Designing a minibinder for an ABM domain-containing protein

How can a small helical protein cover an oily patch while also satisfying the charges and exposed backbone around it? This site, on an ABM domain-containing protein from leotiomyceta, sets aromatic rings and methionines among lysines, beside a loop bearing glutamate, glycine and prolines. All structures and binding outcomes here are computed rather than measured, and may be mistaken.

Target sequence: MKMMLPFPKIPTFVHYELVPSGSGVAQKMSEEVAIVAIIQPAPGKLDRVRELFKAGLEYMQANEPETLEFSIYEEHGEAGVKLFMVERYASQAAMHKHESSDNYKAFFKTMMDEEILAGPPTISKGKYWLALRR

Starting binder: QPLSSDERLLEDFKSKWNRLAEPSEGESPATRERKAKKRAIVLLYLPMIFDPETYRKVRREMEAAQ

Structure prediction before any mutation:
Amino acid sequence: MKMMLPFPKIPTFVHYELVPSGSGVAQKMSEEVAIVAIIQPAPGKLDRVRELFKAGLEYMQANEPETLEFSIYEEHGEAGVKLFMVERYASQAAMHKHESSDNYKAFFKTMMDEEILAGPPTISKGKYWLALRR
Amino acid sequence: QPLSSDERLLEDFKSKWNRLAEPSEGESPATRERKAKKRAIVLLYLPMIFDPETYRKVRREMEAAQ
């Protein structure tokens, strides 16, 4: 059983048991995996992190058809900006392929070298239980 | 011999770590704390880039070199 995790920042896959269904839509959704991640840019880094994510989205659009959603939400508050990544992958294998790519590695090396993050990201990984999609 | 892209990336991480771990002559307490904070940033990104087996090996090597 790999349900031990609670690593707030470590990209270790957590195995969840989903409520399965035999229908085509529900079966596709039960194979999909999701990530919600939260980062806070370091002071003065907001525009740079926007640049990096825009380039990452262009790469994913061109190269990763199994990355089904990569949406970036900005929360603007008195303490600064938080960025929320809402990610959806066709399968665990698709998510692993995304996280193993040279583009992904170069992205995070750039973020490290330029000290983009104010602190550790919050990362939550899982499978969908229920969704309303139109 | 040219290194693979993963080996080059790993060497960059080790090099950054070693530079930040090395004390400077006359280093102030504030500089020492700043370096420690930057070392924590390196450790933050290591597991986001490398597979778990590589991460554990490299982390052990980096910590032992302190």

The 66-residue binder initially rests F13, Y45, M48 and I49 on the patch around target F108 and M112. Binder D6 and K38 form salt bridges with target K105 and E115, respectively. Every substitution is in the binder, and each variant is compared with the baseline, the best design so far.

1. Is Y45→F an upgrade over the starting design? No, it is a predicted downgrade. The tyrosine, on binder helix 2, lies against target F108, M111, M112 and L117, whereas the variant cannot be placed reliably. Only a hydroxyl is removed, and the old contacts do not explain why that matters. The baseline stands.

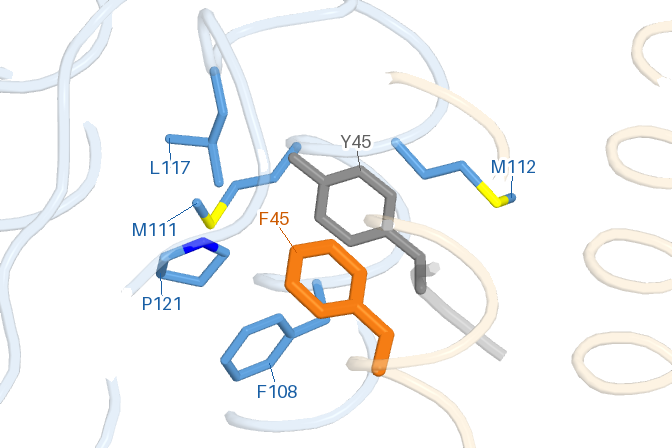
Y45→F, with the old side chain gray, the new one orange, and target F108, M111, M112, L117 and P121 blue. Dashes in these pictures mark polar contacts in a single prediction; only those that persist from model to model count as bonds in the text.

2. After L44→V/Y45→F/M48→Q, does the binder attach better? Yes, it is predicted to attach far better, and this becomes the baseline. The pose shifts: binder residue 44 moves from target P120 to P121, and F45 adds P121 to the tyrosine's contacts. Where M48 has a backbone hydrogen bond to target Y104, Q48 hydrogen-bonds to Y104 and K125, suggesting that an amide suits this polar edge. Binder K16 also gains a salt bridge to target E115. No single substitution can take the credit.

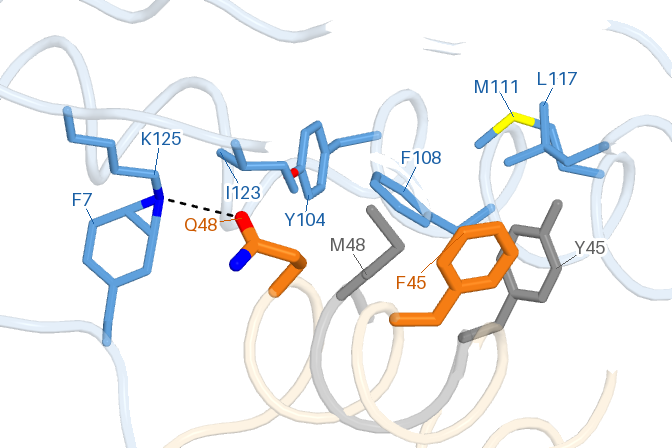
Y45→F/M48→Q among target Y104, F108, M111, L117, I123 and K125.

3. Assume K38→L/I41→A/I49→L is introduced. Is binding predicted to drop? No, it is predicted to rise, and all three carry forward. L38 gives up the salt bridge but still touches target E115. Shrinking residue 41 leaves it only grazing the target loop at G119 to P121, while L49 adds target Y104 to K105 and F108. The pose shifts, and binder R34 now pairs with target E115. Less bulk may let helix 2 settle better, though the effects are not separated.

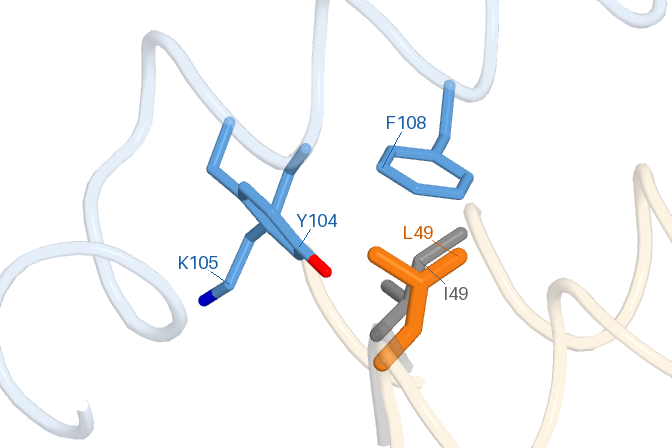
I49→L beside target Y104, K105 and F108.

4. Would F45→Y help or hurt the interaction? Neither, really, by prediction, so F45 stays. Both rings contact target F108, M111, M112, L117 and P121. In this setting the shared aromatic ring seems to do the work, with or without a hydroxyl.

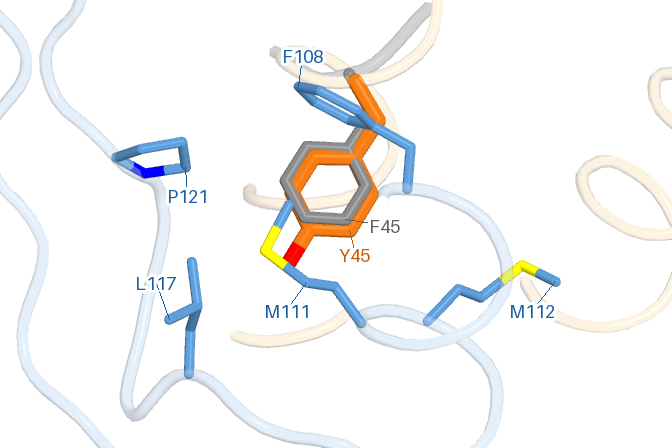
F45→Y among target F108, M111, M112, L117 and P121.

5. Is K37→E an upgrade over the baseline? Yes, it is a predicted upgrade, and it is kept. The lysine on helix 2 leans on target A118, whereas glutamate only brushes A118, G119 and P120. Binder R34 exchanges its salt bridge for hydrogen bonds to the backbone of target E115 and L117. Removing a neighbouring positive side chain may free the arginine to engage that loop.

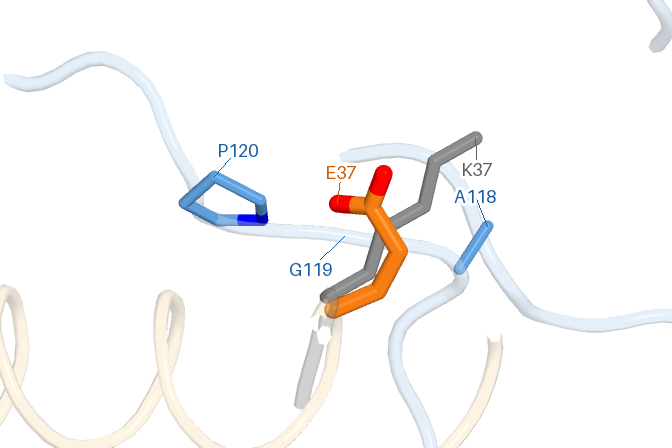
K37→E beside target A118, G119 and P120.

6. Could you say whether the binder attaches better after S4→T/A30→G/E37→Q? It is expected to attach about as before, so the baseline holds. Binder positions 4, in a loop, and 30, on helix 2, have no lasting target contact in either form. Q37 settles against target G119 without evident benefit.

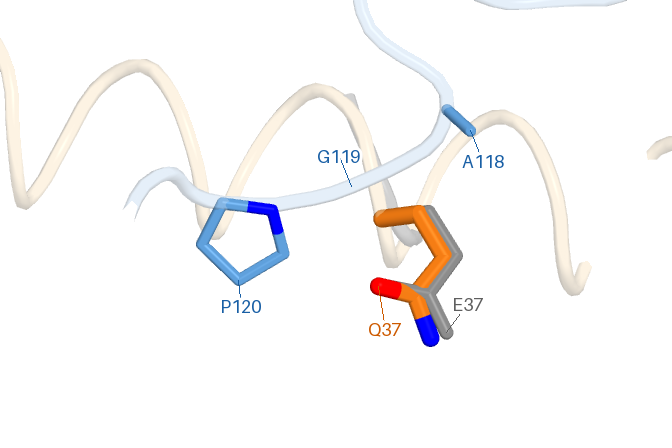
E37→Q near target A118, G119 and P120.

7. Assume E37→Q is introduced alone. Is binding predicted to drop? No, it is predicted to stay level, and E37 remains. Glutamine again turns a glancing contact into packing against target G119. Since a neutral amide does as well as an acid, the gain in variant 5 probably reflects losing lysine more than acquiring negative charge.

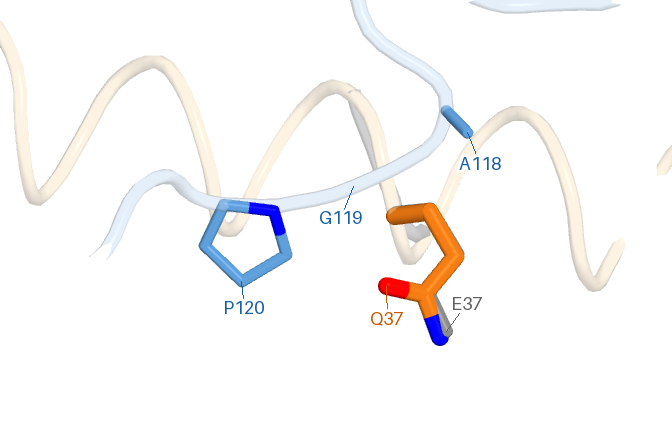
E37→Q alone, with target A118, G119 and P120.

8. Would D6→N/F13→L/A41→V help or hurt? It hurts predicted binding greatly and is set aside. On helix 1, N6 reduces the salt bridge with target K105 to a hydrogen bond, and L13 keeps target F108 but loses M112. V41 reaches target M112, L117 and G119, while binder F45 loses M112. Weaker charge pairing and less aromatic cover for that methionine could both contribute.

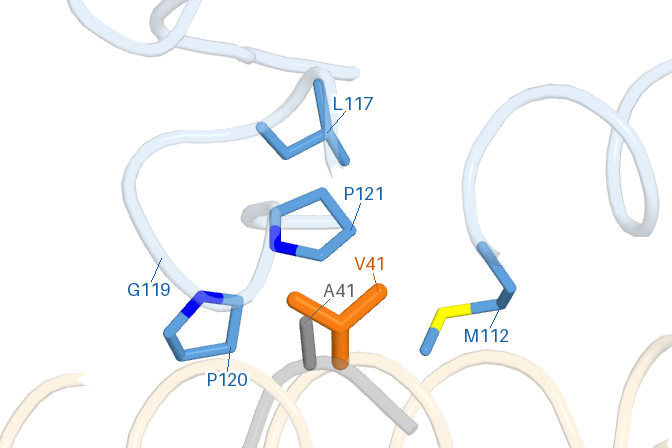
A41→V among target M112, L117, G119, P120 and P121.

9. Is A40→E/Q48→D/V58→A an upgrade? No, it is a large predicted downgrade with no dependable pose, and the baseline stands. Beforehand, binder A40 touches target P120, V58 on helix 3 has no steady partner, and Q48 bonds to target K125 while lying against Y104, F108 and I123. A shorter, charged aspartate may sit poorly among those nonpolar surfaces, but it is not tested alone.

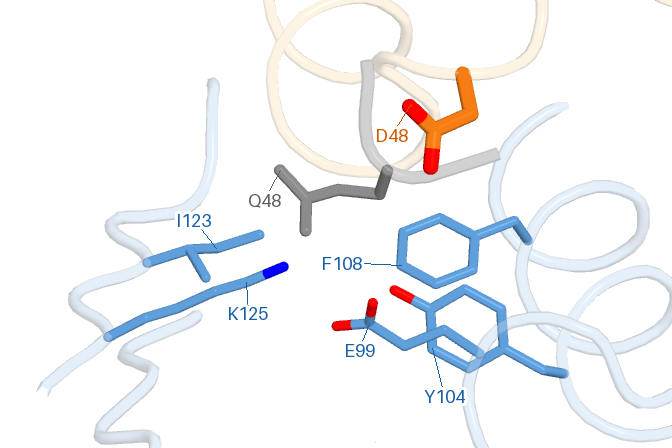
Q48→D laid onto the earlier pose, with target E99, Y104, F108, I123 and K125.

10. After R56→Q, does the binder attach better? No, modelled attachment is about as before, and R56 stays. Neither side chain at this helix 3 position makes sustained contact with the target, which fits the indifference to its charge.

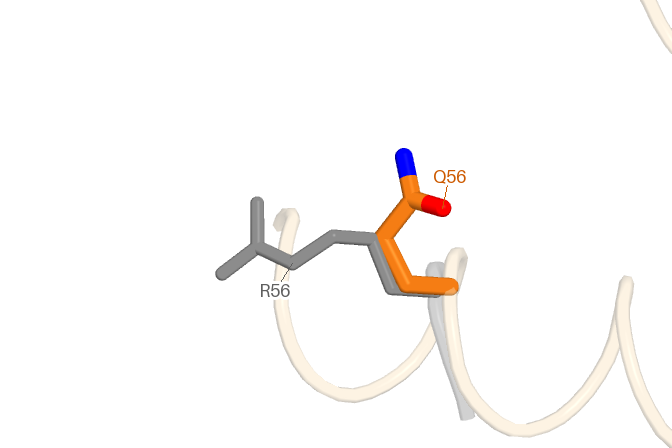
R56→Q, with no target residue close enough to draw.

11. Suppose E27→D is introduced. Is binding predicted to drop? Yes, sharply, and the variant is dropped. E27 sits in a binder loop with no steady hold on the target, yet shortening it by one carbon leaves no trustworthy pose. The contacts do not explain this.

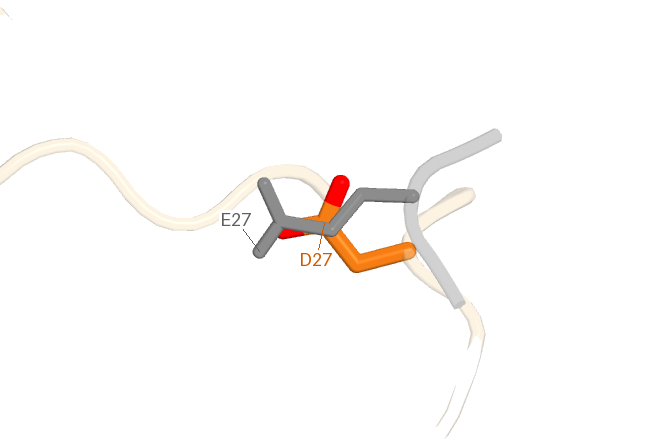
E27→D laid onto the earlier pose, with no target residue near enough to show.

12. Would E22→R/E37→Q/V42→I help or hurt? It is predicted to help, and becomes the baseline. On helix 2, V42 hardly reaches target M112, whereas the longer I42 rests against it. Q37 meets target G119, and binder loop position 22 stays free of steady contact. As E37→Q alone changes little, fuller hydrophobic packing at 42 is a plausible cause, although R22 may contribute.

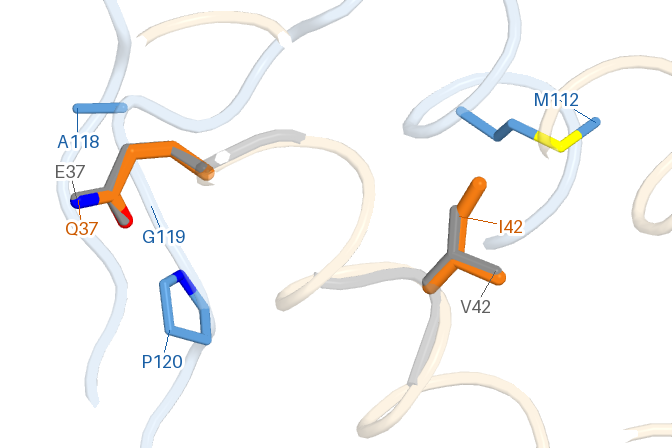
E37→Q/V42→I with target M112, A118, G119 and P120.

13. Is A40→E/P47→K/A65→L an upgrade? No, it is a sideways move in predicted binding and is not kept. E40 touches target P120 as alanine does, and binder positions 47 and 65 have no regular partners before or after. Binder Q37 and Q48 lose their packing against target G119 and Y104, respectively, at no apparent net cost. This tolerance suggests that A40→E alone does not account for variant 9.

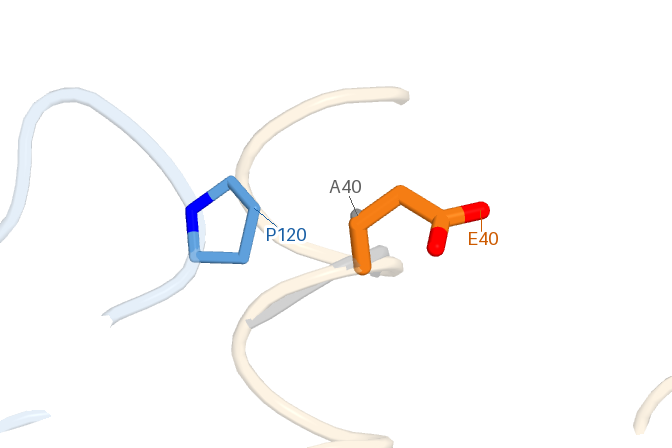
A40→E beside target P120.

14. Does the binder attach better after F13→W/F45→I/Q48→M? No, it is expected to attach less well, so the baseline holds. W13 retains target F108 and M112, but I45 loses M111, M112 and L117. M48 preserves the glutamine's packing without its hydrogen bond to target K125. Losing either the broad ring or the amide could explain the decline.

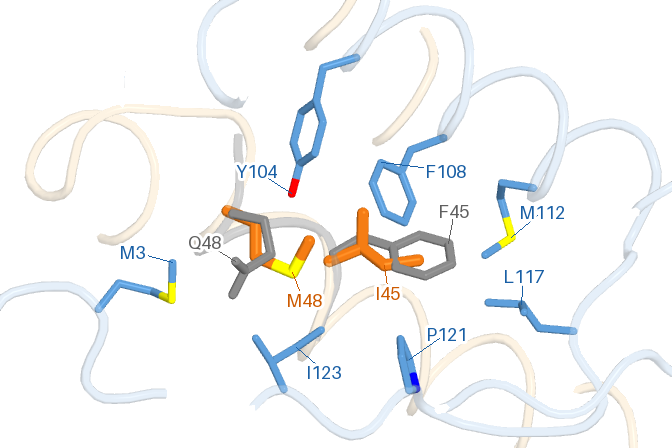
F45→I/Q48→M among target Y104, F108, M112, L117, P121 and I123.

15. Assume D6→Y/L38→H/A41→F is introduced. Is binding predicted to drop? Yes, steeply, and the variant is discarded. Tyrosine cannot reproduce the salt bridge to target K105, histidine replaces the leucine against target E115, and phenylalanine adds bulk where alanine skims the target loop. Crowding is plausible, but with no reliable pose the new contacts are unknown.

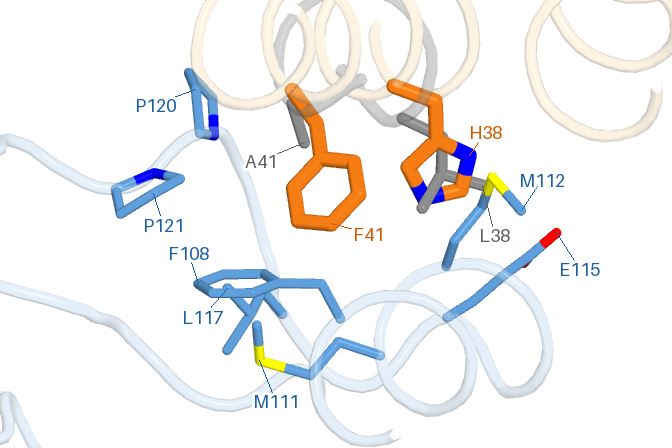
L38→H/A41→F with target F108, M111, M112, E115, L117, P120 and P121.

16. Would A41→I/Q48→M/L49→I help or hurt? It hurts computed binding badly, leaving the baseline in place. I41 presses on target M111, L117, G119 and P120, while binder F45 loses target M112, as in variant 8. M48 gains target E99 but loses Y104, F108 and the bond to K125. I49 keeps the leucine's partners, so suspicion falls mainly on bulk at 41 and the missing amide.

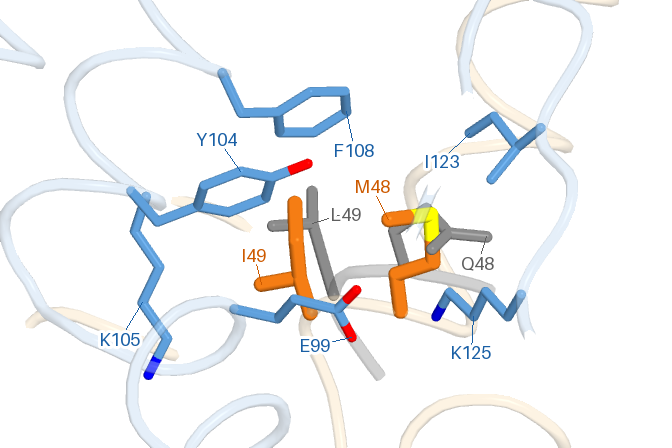
Q48→M/L49→I among target E99, Y104, K105, F108, I123 and K125.

17. Is D12→I/F13→M/R34→V an upgrade? No, it is a large predicted downgrade, lacks a credible pose and is not kept. In the baseline, binder D12 pairs with target K109, F13 covers target F108 and M112, and R34 bonds to the backbone of target E115, L117 and A118. Isoleucine and valine side chains cannot supply those polar links, and methionine has no ring. Any of these losses may matter.

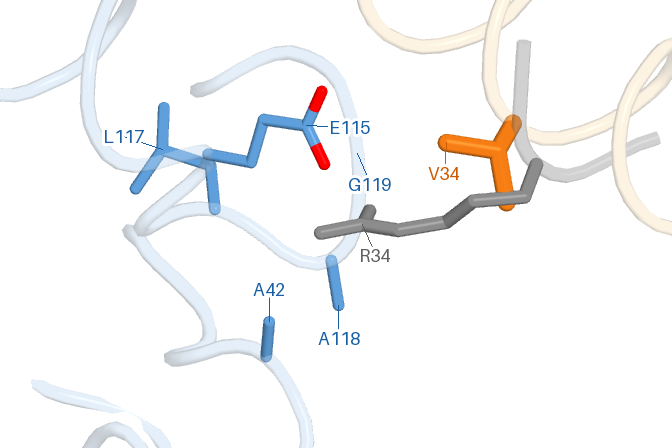
R34→V near target E115, L117, A118 and G119.

The best design overall is variant 12, predicted to bind far better than the start. It carries E22→R/K37→Q/K38→L/I41→A/V42→I/L44→V/Y45→F/M48→Q/I49→L.

Final binder: QPLSSDERLLEDFKSKWNRLARPSEGESPATRERKAQLRAAILVFLPQLFDPETYRKVRREMEAAQ

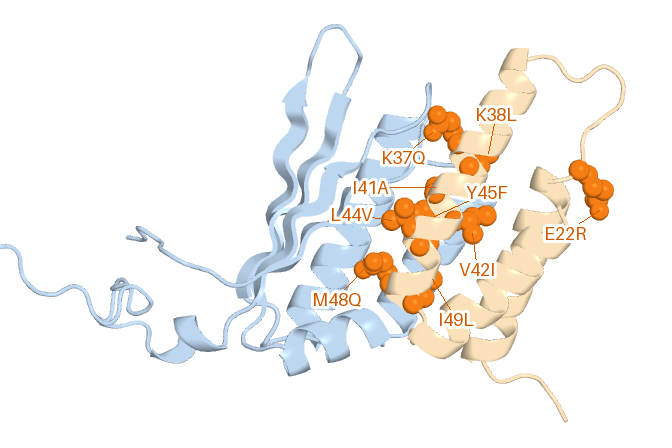
The final complex, with the target pale blue, the binder pale orange and side chains that differ from the start as orange spheres.

What does this target want from a binder? The predictions favor a hydrophobic centre over target F108 and M112, formed by aromatic rings at binder positions 13 and 45 and flanked by I42 and L49. Binder V44 covers target P121 and I123, and glutamine at 48 combines packing with a hydrogen bond to target K125. Facing the target loop, they favor alanine at 41 and glutamate or glutamine over lysine at 37. Around the rim, binder D6 and D12 meet target K105 and K109, binder K16 meets target E115, and binder R34 holds the loop's backbone.

The predictions discourage enlarging residue 41, replacing the central rings with aliphatic chains, exchanging Q48 for methionine or aspartate, and stripping the polar links at 6, 12 and 34, though these lessons rest on combined substitutions. They also disfavor aspartate at 27, so a position without target contacts is not necessarily free to change.